The target was an EthD domain-containing protein from Gammaproteobacteria.

Target sequence: MIKYSVLYPNIANGTFDHDYYRDVHLPLIKRRMGEFCHSYAIDKMPEGAPAEAPFVAACHIYCNSMEDFEKGMKDNAADFVADVANFTNIEPVKMIFDVVV

Starting binder sequence: NLSDEERKKILQEALDKHRKIFKEHKDFVEKNLDPPSKRYSGPFLNEIEYGLNYLEELIKKGGDALDKAEKLRPYLGLALDRFYREHIKPNQ

Computed backbone of the complex, before any changes:
Amino acid sequence: MIKYSVLYPNIANGTFDHDYYRDVHLPLIKRRMGEFCHSYAIDKMPEGAPAEAPFVAACHIYCNSMEDFEKGMKDNAADFVADVANFTNIEPVKMIFDVVV
Amino acid sequence: NLSDEERKKILQEALDKHRKIFKEHKDFVEKNLDPPSKRYSGPFLNEIEYGLNYLEELIKKGGDALDKAEKLRPYLGLALDRFYREHIKPNQ
Repeated sequence: MIKYSVLYPNIANGTFDHDYYRDVHLPLIKRRMGEFCHSYAIDKMPEGAPAEAPFVAACHIYCNSMEDFEKGMKDNAADFVADVANFTNIEPVKMIFDVVV
Repeated sequence: NLSDEERKKILQEALDKHRKIFKEHKDFVEKNLDPPSKRYSGPFLNEIEYGLNYLEELIKKGGDALDKAEKLRPYLGLALDRFYREHIKPNQ
């Protein structure tokens, strides 16, 4: 199992619509990737966190394999990229992990 | 206020520049990374290519699509720069 993680840095003049991300963007990704997306999680920086916290939001997309991730993205990634402007102006940090547990 | 044709010209010139940088990144990955590193970096490179192809379609469409193209273009520039810093520079 791998995890595709997308983290949005806390930048000057950065904007992030957490409700759209939760209610529209990630559901779009899950719907388009279908069985190739095993599950996903969404994170928001909690109230009370330092104003200088390095990130404001994140998501994690779990796939059974790198192959499943690539298959899920191939015909859909353009639509996912197109949707980014609807919720943020932040260019994210992206990483792929092996899931250990 | 730029005309649609002037906006398309500016966007097309930026797209051509981005595709040149993308090709340099792709060639570096093919020539210099071992198989595990290619497998790791490849998906991120593919995402940038999909974005560049979408930018091209927005430019061709014109009209209201140019508003979206003008937002997408700098985002792809940042993504190309991040790819260089994370996947290319460390392997030089």

All structures and binding effects here are model predictions, and experiments might show otherwise.

The first candidate changed the binder's Phe44 to Val and Ala79 to Leu, and the predicted consequence for complex formation was a large loss. Phe44, on helix 2, had rested against target Tyr4, Lys94, Met95 and Ile96, while Ala79, on helix 3, had only grazed target Glu91. The altered binder could not be placed reliably. Valine may have been too short to cover those strand residues, although the two swaps were not separated.

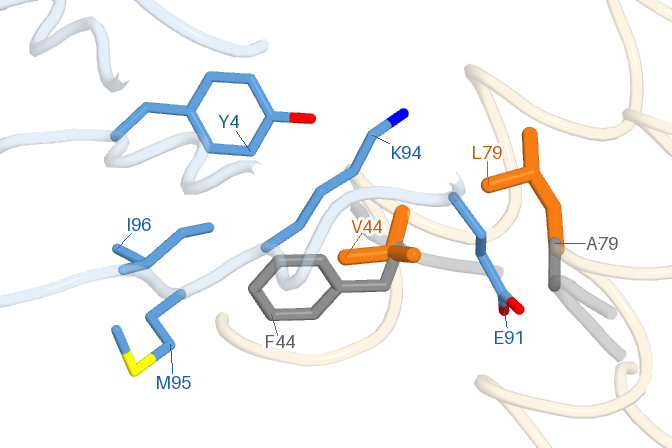
Phe44 to Val and Ala79 to Leu near target Tyr4, Glu91, Lys94, Met95 and Ile96, with old side chains gray, new ones orange and target residues blue. Throughout, dashed lines are the polar contacts of just the one model drawn; a bond that most other predictions lack is treated as absent in the text.

Binding was modelled for Pro43 to Met with Ala79 to Tyr, a pairing that hurt it. Binder Pro43 had lain against target Phe69 and Ile96, and with the swaps no dependable arrangement emerged. Both put a larger side chain close to the target, so crowding at either site was plausible.

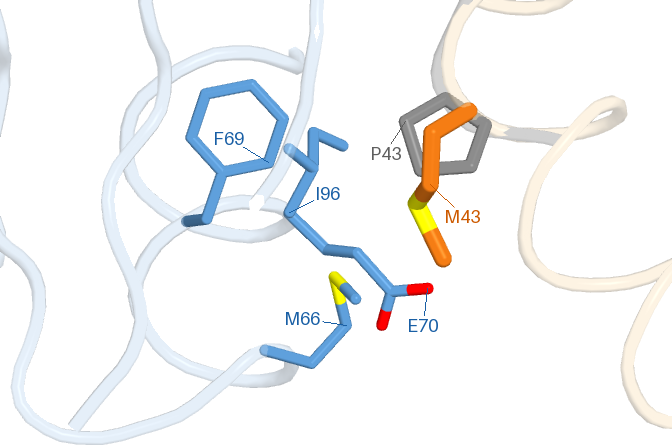
Pro43 to Met beside target Met66, Phe69, Glu70 and Ile96.

With Phe44 to Leu and Leu78 to His, the computed complex seemed more loosely bound, and its geometry became uncertain. Leucine kept binder position 44 hydrophobic but lacked the broad ring that had covered the target's strand residues. Histidine put a polar ring where binder Leu78 had leaned on target Glu91. Either could have weakened the fit.

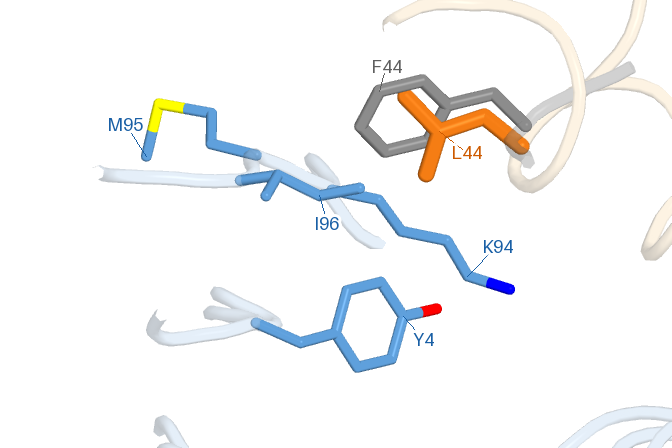
Phe44 to Leu among target Tyr4, Lys94, Met95 and Ile96.

What Pro43 to Trp and Arg82 to His did was reduce predicted binding, leaving no trustworthy docked structure. Binder Arg82 had formed a salt bridge with target Glu91, touched Val93 and donated a hydrogen bond to the backbone of Pro92. Histidine, shorter and mostly uncharged, was unlikely to do all three, and tryptophan may have been too bulky beside target Phe69 and Ile96.

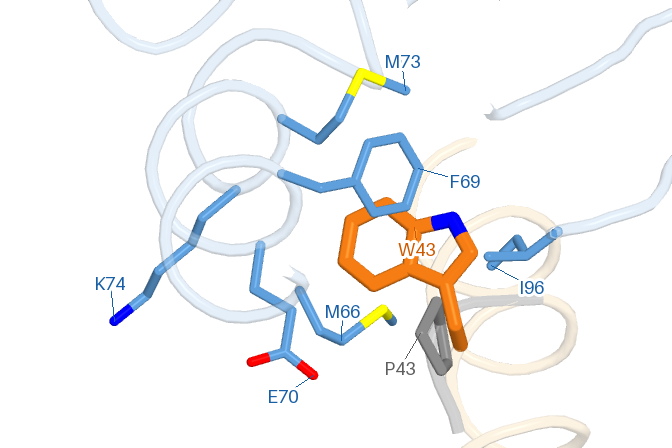
Pro43 to Trp near target Met66, Phe69, Glu70, Met73 and Ile96.

For Pro43 to Ser, the predicted consequence was a large gain in binding. Serine only brushed target Met66, Phe69, Glu70 and Ile96, but new contacts appeared along helix 2. Binder Arg39 met target Met66 and formed a salt bridge with Glu70, and binder Tyr50 hydrogen-bonded to the backbone of target Lys74. Removing the rigid proline ring probably let the helix settle better against the target, so that its neighbours supplied the benefit. This candidate replaced the starting design as the baseline.

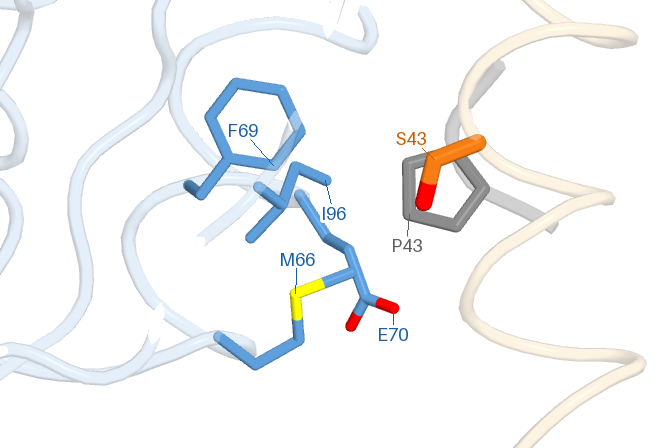
Pro43 to Ser beside target Met66, Phe69, Glu70 and Ile96.

Binding was computed for Phe44 to Asn with Tyr75 to Arg, which hurt it severely. In the baseline, binder Tyr75 had spread across target Val84, Ile90, Glu91 and Pro92. Two aromatic rings thus gave way to polar side chains on largely nonpolar patches, a likely reason why no credible complex was obtained.

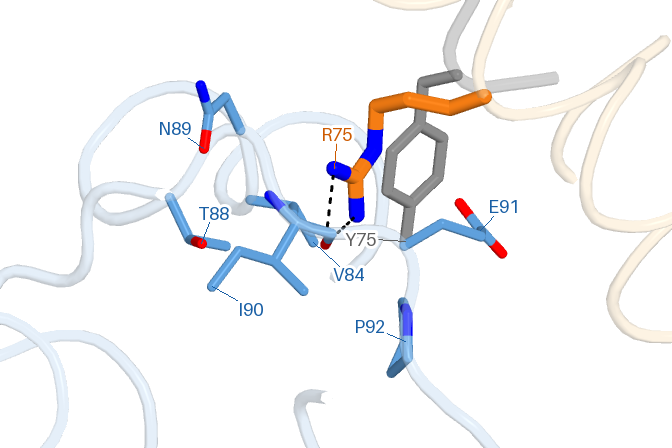
Tyr75 to Arg near target Val84, Ile90, Glu91 and Pro92.

With Leu58 to Arg, the modelled complex seemed less tightly bound. Neither side chain made a lasting contact with the target, and the only reported change was an added contact between binder Lys71 and target Ala85. The contacts did not explain the decline, and the baseline kept its leucine.

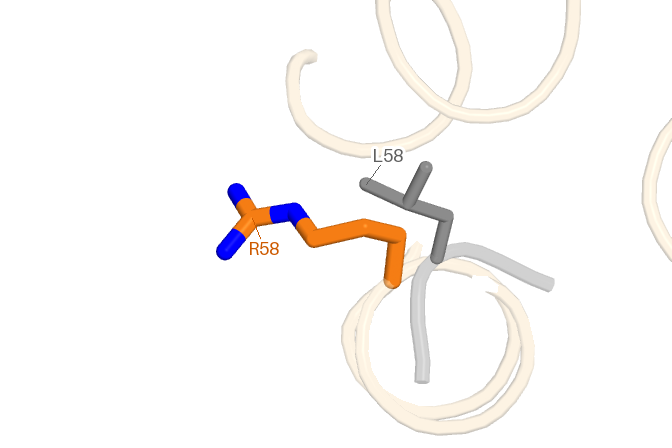
Leu58 to Arg, with no target residue close enough to be drawn.

Phe44 to Leu and Arg82 to Trp together sharply reduced expected binding, and the binder's position could no longer be established. The first swap again removed the ring that lay against target Tyr4 and Met95. The second removed the positive charge facing target Glu91, for which the bulk of tryptophan was presumably no substitute.

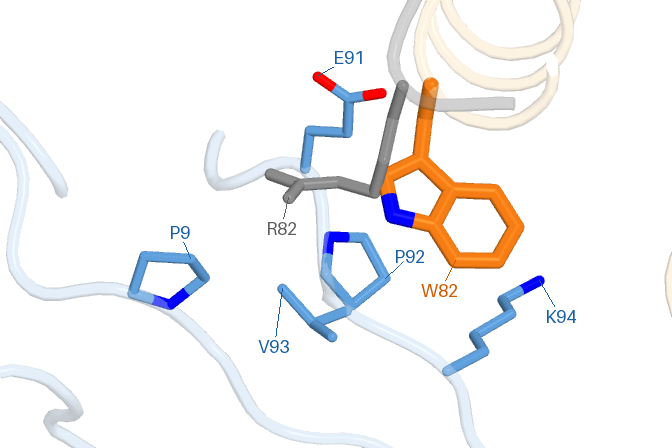
Arg82 to Trp near target Pro9, Glu91, Pro92, Val93 and Lys94.

Ser43 to Trp and Glu47 to Gln brought a large predicted loss in complex formation, with no reliable binding geometry. Binder Glu47 had hydrogen-bonded to target Tyr4, rested on Met73 and formed a salt bridge with Lys94. Glutamine preserved its shape but not its charge, while tryptophan again loaded position 43 with bulk. Both may have contributed.

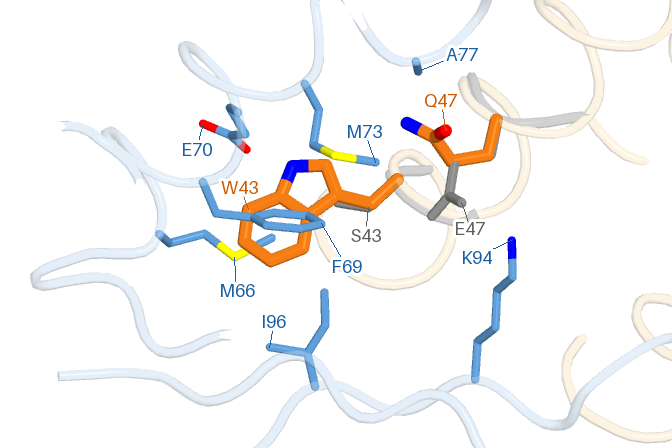
Glu47 to Gln and Ser43 to Trp, laid onto the baseline's pose, near target Phe69, Glu70, Met73, Lys94 and Ile96.

Binding was evaluated for Tyr50 to Ala with Leu58 to Arg, and the pair was predicted to help. Binder Ala50 gave up the tyrosine's contacts with target Lys74 but stayed against Ala77 and Ala78. Arg58 still had no steady partner, while binder Lys68 hydrogen-bonded to the backbone of target Ala82 and binder Lys71 reached target Ala85. Since Leu58 to Arg alone had hurt, the gain pointed to Ala50, at least in this combination. A small side chain may have let the alanine-rich target helix come closer. Both swaps entered the baseline.

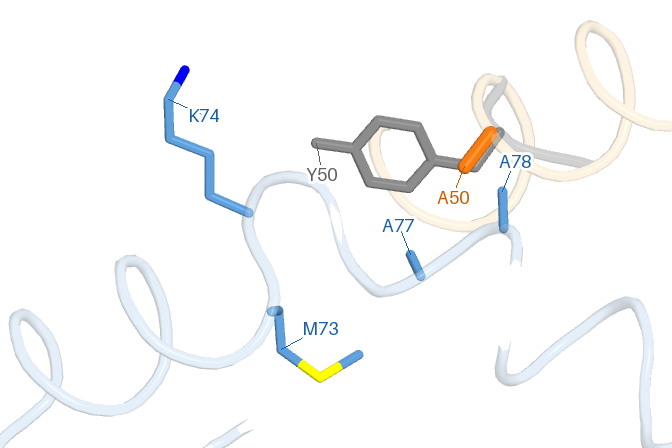
Tyr50 to Ala facing target Met73, Lys74, Ala77 and Ala78.

With Arg39 to Ala and Leu72 to Pro, the predicted complex seemed far more loosely bound and had no well-defined arrangement. Alanine could not reproduce the arginine's reach to target Met66 or its salt bridge with Glu70. Binder Leu72 had scarcely met target Val81, but a proline there could have distorted helix 3, which carried other contacts.

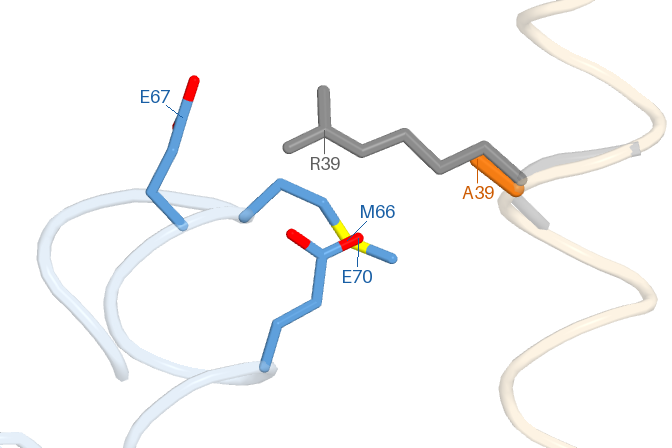
Arg39 to Ala, laid onto the baseline's pose, near target Met66, Glu67 and Glu70.

What Glu47 to Val did, on its own, was greatly reduce predicted binding. No convincing placement remained. Valine could offer neither the hydrogen bond to target Tyr4 nor the salt bridge with Lys94, and its branched side chain was also less suited to a helix. The site appeared to need a polar, probably acidic, partner despite the nearby target Met73.

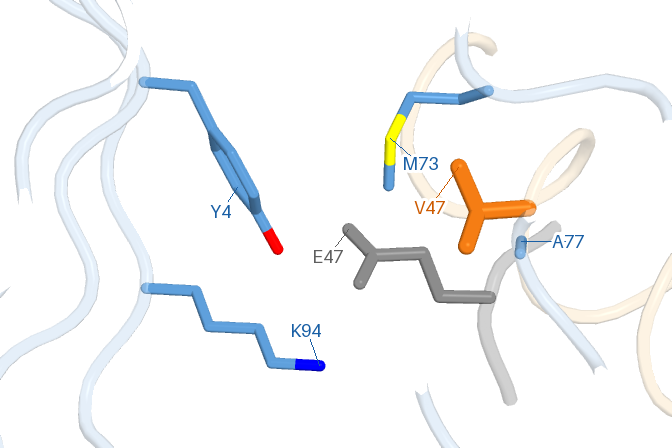
Glu47 to Val among target Tyr4, Met73, Ala77 and Lys94.

The computed consequence of Lys68 to Arg and Arg82 to Met was a large loss of binding. Binder Arg68 kept the bond to the backbone of target Ala82 and added one to Asn86. Binder Met82, however, only skimmed target Glu91, Pro92 and Val93, without the salt bridge or backbone hydrogen bond. Binder Tyr75 also left target Ile90, and binder Ala79 left Glu91. The weakened hold on this loop probably outweighed the extra bond.

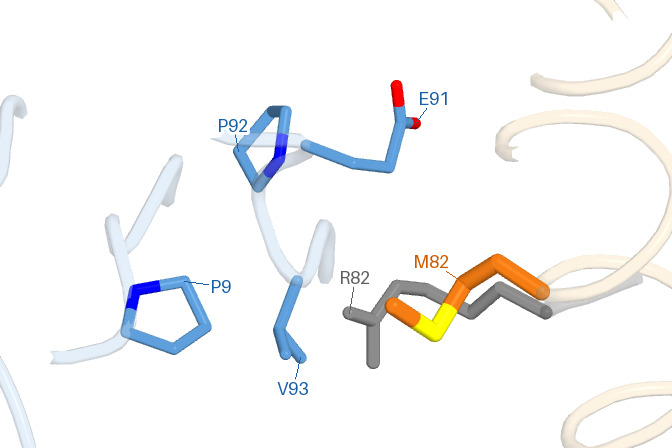
Arg82 to Met near target Pro9, Glu91, Pro92 and Val93.

Binding was modelled for Arg39 to Glu with Asn53 to Asp, which hurt it. Binder Glu39 still lay on target Met66, but the salt bridge with Glu70 was gone, and a like charge now stood near that acid. Binder position 53 had no persistent contact before or after, making the charge reversal the likelier, though unproven, cause.

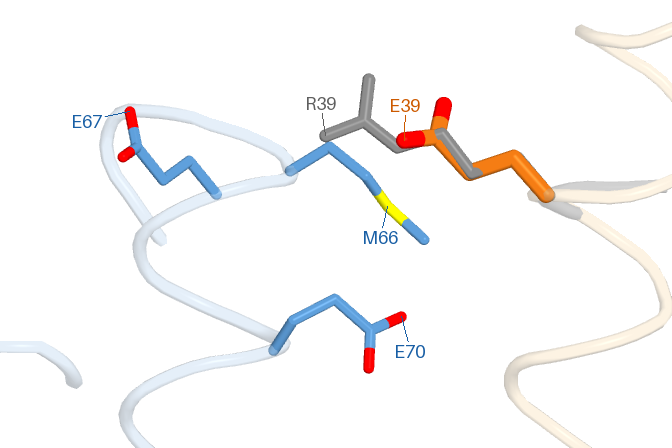
Arg39 to Glu near target Met66, Glu67 and Glu70.

With Arg39 to Phe, the computed complex seemed much looser. The ring held on to neither Met66 nor Glu70 of the target, and binder Tyr75 lost target Ile90. Hydrophobicity alone was apparently insufficient here, where arginine had offered both a flexible stalk for the methionine and a charged tip for the glutamate.

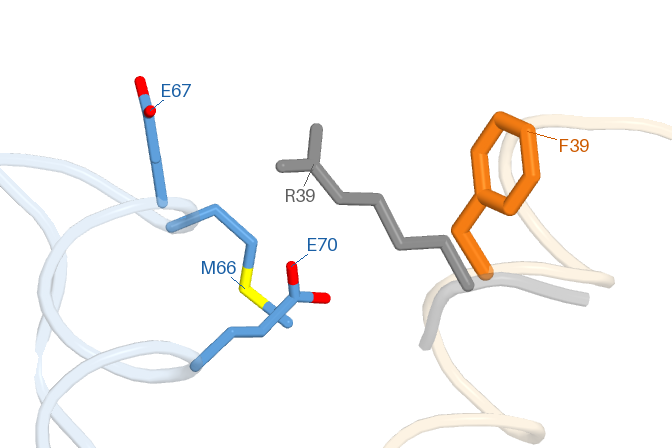
Arg39 to Phe near target Met66, Glu67 and Glu70.

Arg58 to Leu and Pro74 to Val left predicted binding essentially as it was. Neither binder position engaged the target steadily in either form. Binder Lys68, Lys71 and Tyr75 lost their respective contacts with target Ala82, Ala85 and Ile90, which suggested that these were dispensable or that something else offset them. The baseline was retained.

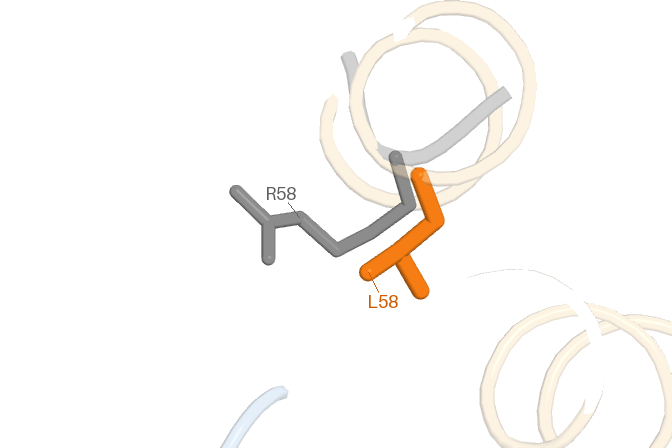
Arg58 to Leu, with no target residue near enough to be drawn.

For Lys17 to Glu and Tyr54 to Val, the predicted consequence for complex formation was a gain. Binder Tyr54 had touched target Ala82, whereas valine sat against both Ala78 and Ala82. Binder Arg58 now took over from Lys68 in hydrogen-bonding to the backbone of target Ala82. A compact side chain again seemed to suit this flat stretch of helix. Binder position 17, on helix 1, made no steady target contact, but an effect through charge or helix stability could not be excluded. Both swaps were carried forward.

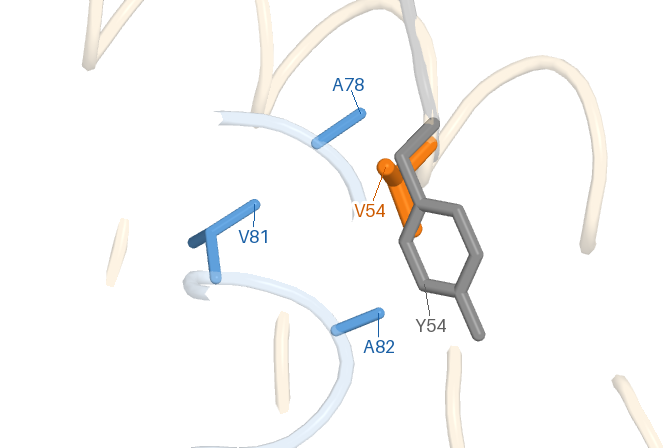
Tyr54 to Val facing target Ala78, Val81 and Ala82.

Binding was computed for Leu78 to Lys with Arg82 to Val, which weakened it. Binder Lys78 lay against target Glu91 as leucine had, but did not replace the salt bridge lost with the arginine. Binder Val82 hardly reached Glu91 and made no bond to target Pro92. Binder Val54, Tyr75 and Ala79 also lost some packing. A nearby positive charge seemed unable to stand in for the arginine's particular geometry.

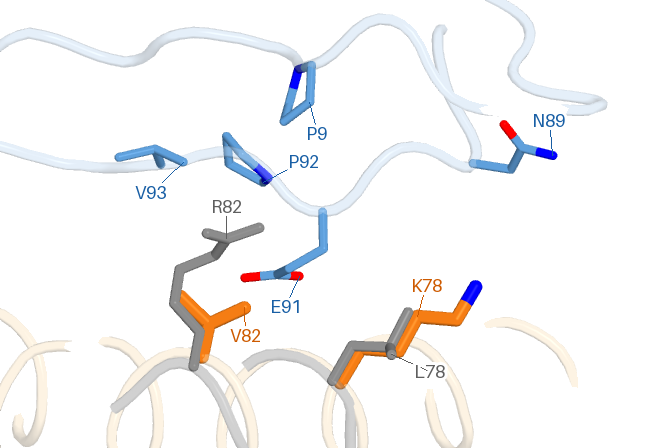
Arg82 to Val and Leu78 to Lys near target Pro9, Asn89, Glu91, Pro92 and Val93.

With Ala79 to Asn, the modelled complex seemed about as tightly bound as before. Asparagine hydrogen-bonded to target Glu91, where alanine had simply rested on it, but binder Lys71, Tyr75 and Arg82 lost their packing against target Ala85, Ile90 and Pro92, respectively. The new bond and the lost contacts may have cancelled, and the swap was not kept.

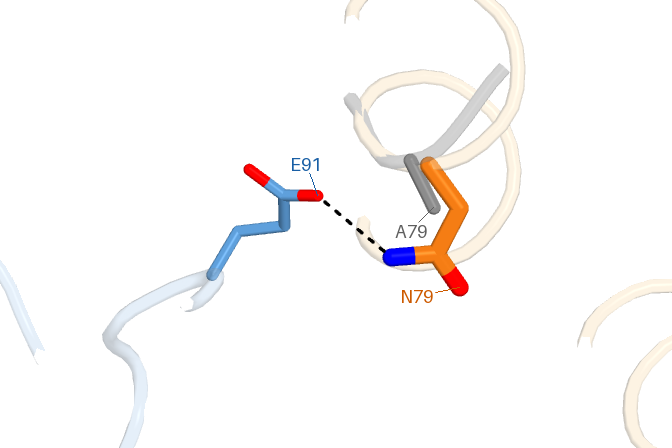
Ala79 to Asn beside target Glu91.

The best design of the series therefore carried Lys17 to Glu, Pro43 to Ser, Tyr50 to Ala, Tyr54 to Val and Leu58 to Arg. Its predicted binding was far better than that of the starting design, and its interface was modelled with confidence.

Final binder sequence: NLSDEERKKILQEALDEHRKIFKEHKDFVEKNLDPPSKRYSGSFLNEIEAGLNVLEERIKKGGDALDKAEKLRPYLGLALDRFYREHIKPNQ

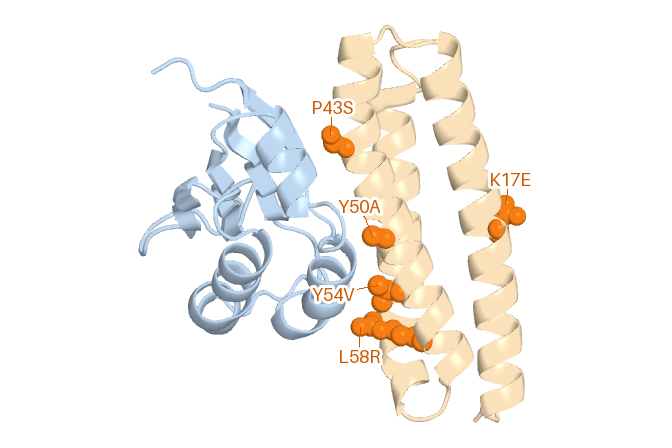
The whole final complex, with the target pale blue, the binder pale orange and the side chains that differ from the start as orange spheres.

The predictions favored a binder that combined aromatic packing with well-placed charges. On helix 2, Phe44 covered target Tyr4 and Lys94 through Ile96, and Glu47 engaged target Tyr4 and Lys94. Binder Arg39 paired with target Glu70, and binder Tyr40, which was never varied, held target Ile96. On helix 3, Tyr75 lay across target Val84 and the loop from Ile90 to Pro92, while Arg82 secured target Glu91 and the Pro92 backbone. Single swaps supported the need for binder Arg39 and Glu47, whereas the case for Phe44, Tyr75 and Arg82 rested on their contacts and on paired swaps.

Around these anchors, the predictions favored small binder side chains: serine at 43, and alanine at 50 and probably valine at 54 opposite the target's alanine-rich helix. Arg58 reached the target backbone only once both of those tyrosines had gone. The changes to avoid were proline or bulk at 43, loss of the aromatic rings at 44 and 75, removal or reversal of the charges at 39, 47 and 82, and possibly a proline at 72 within helix 3.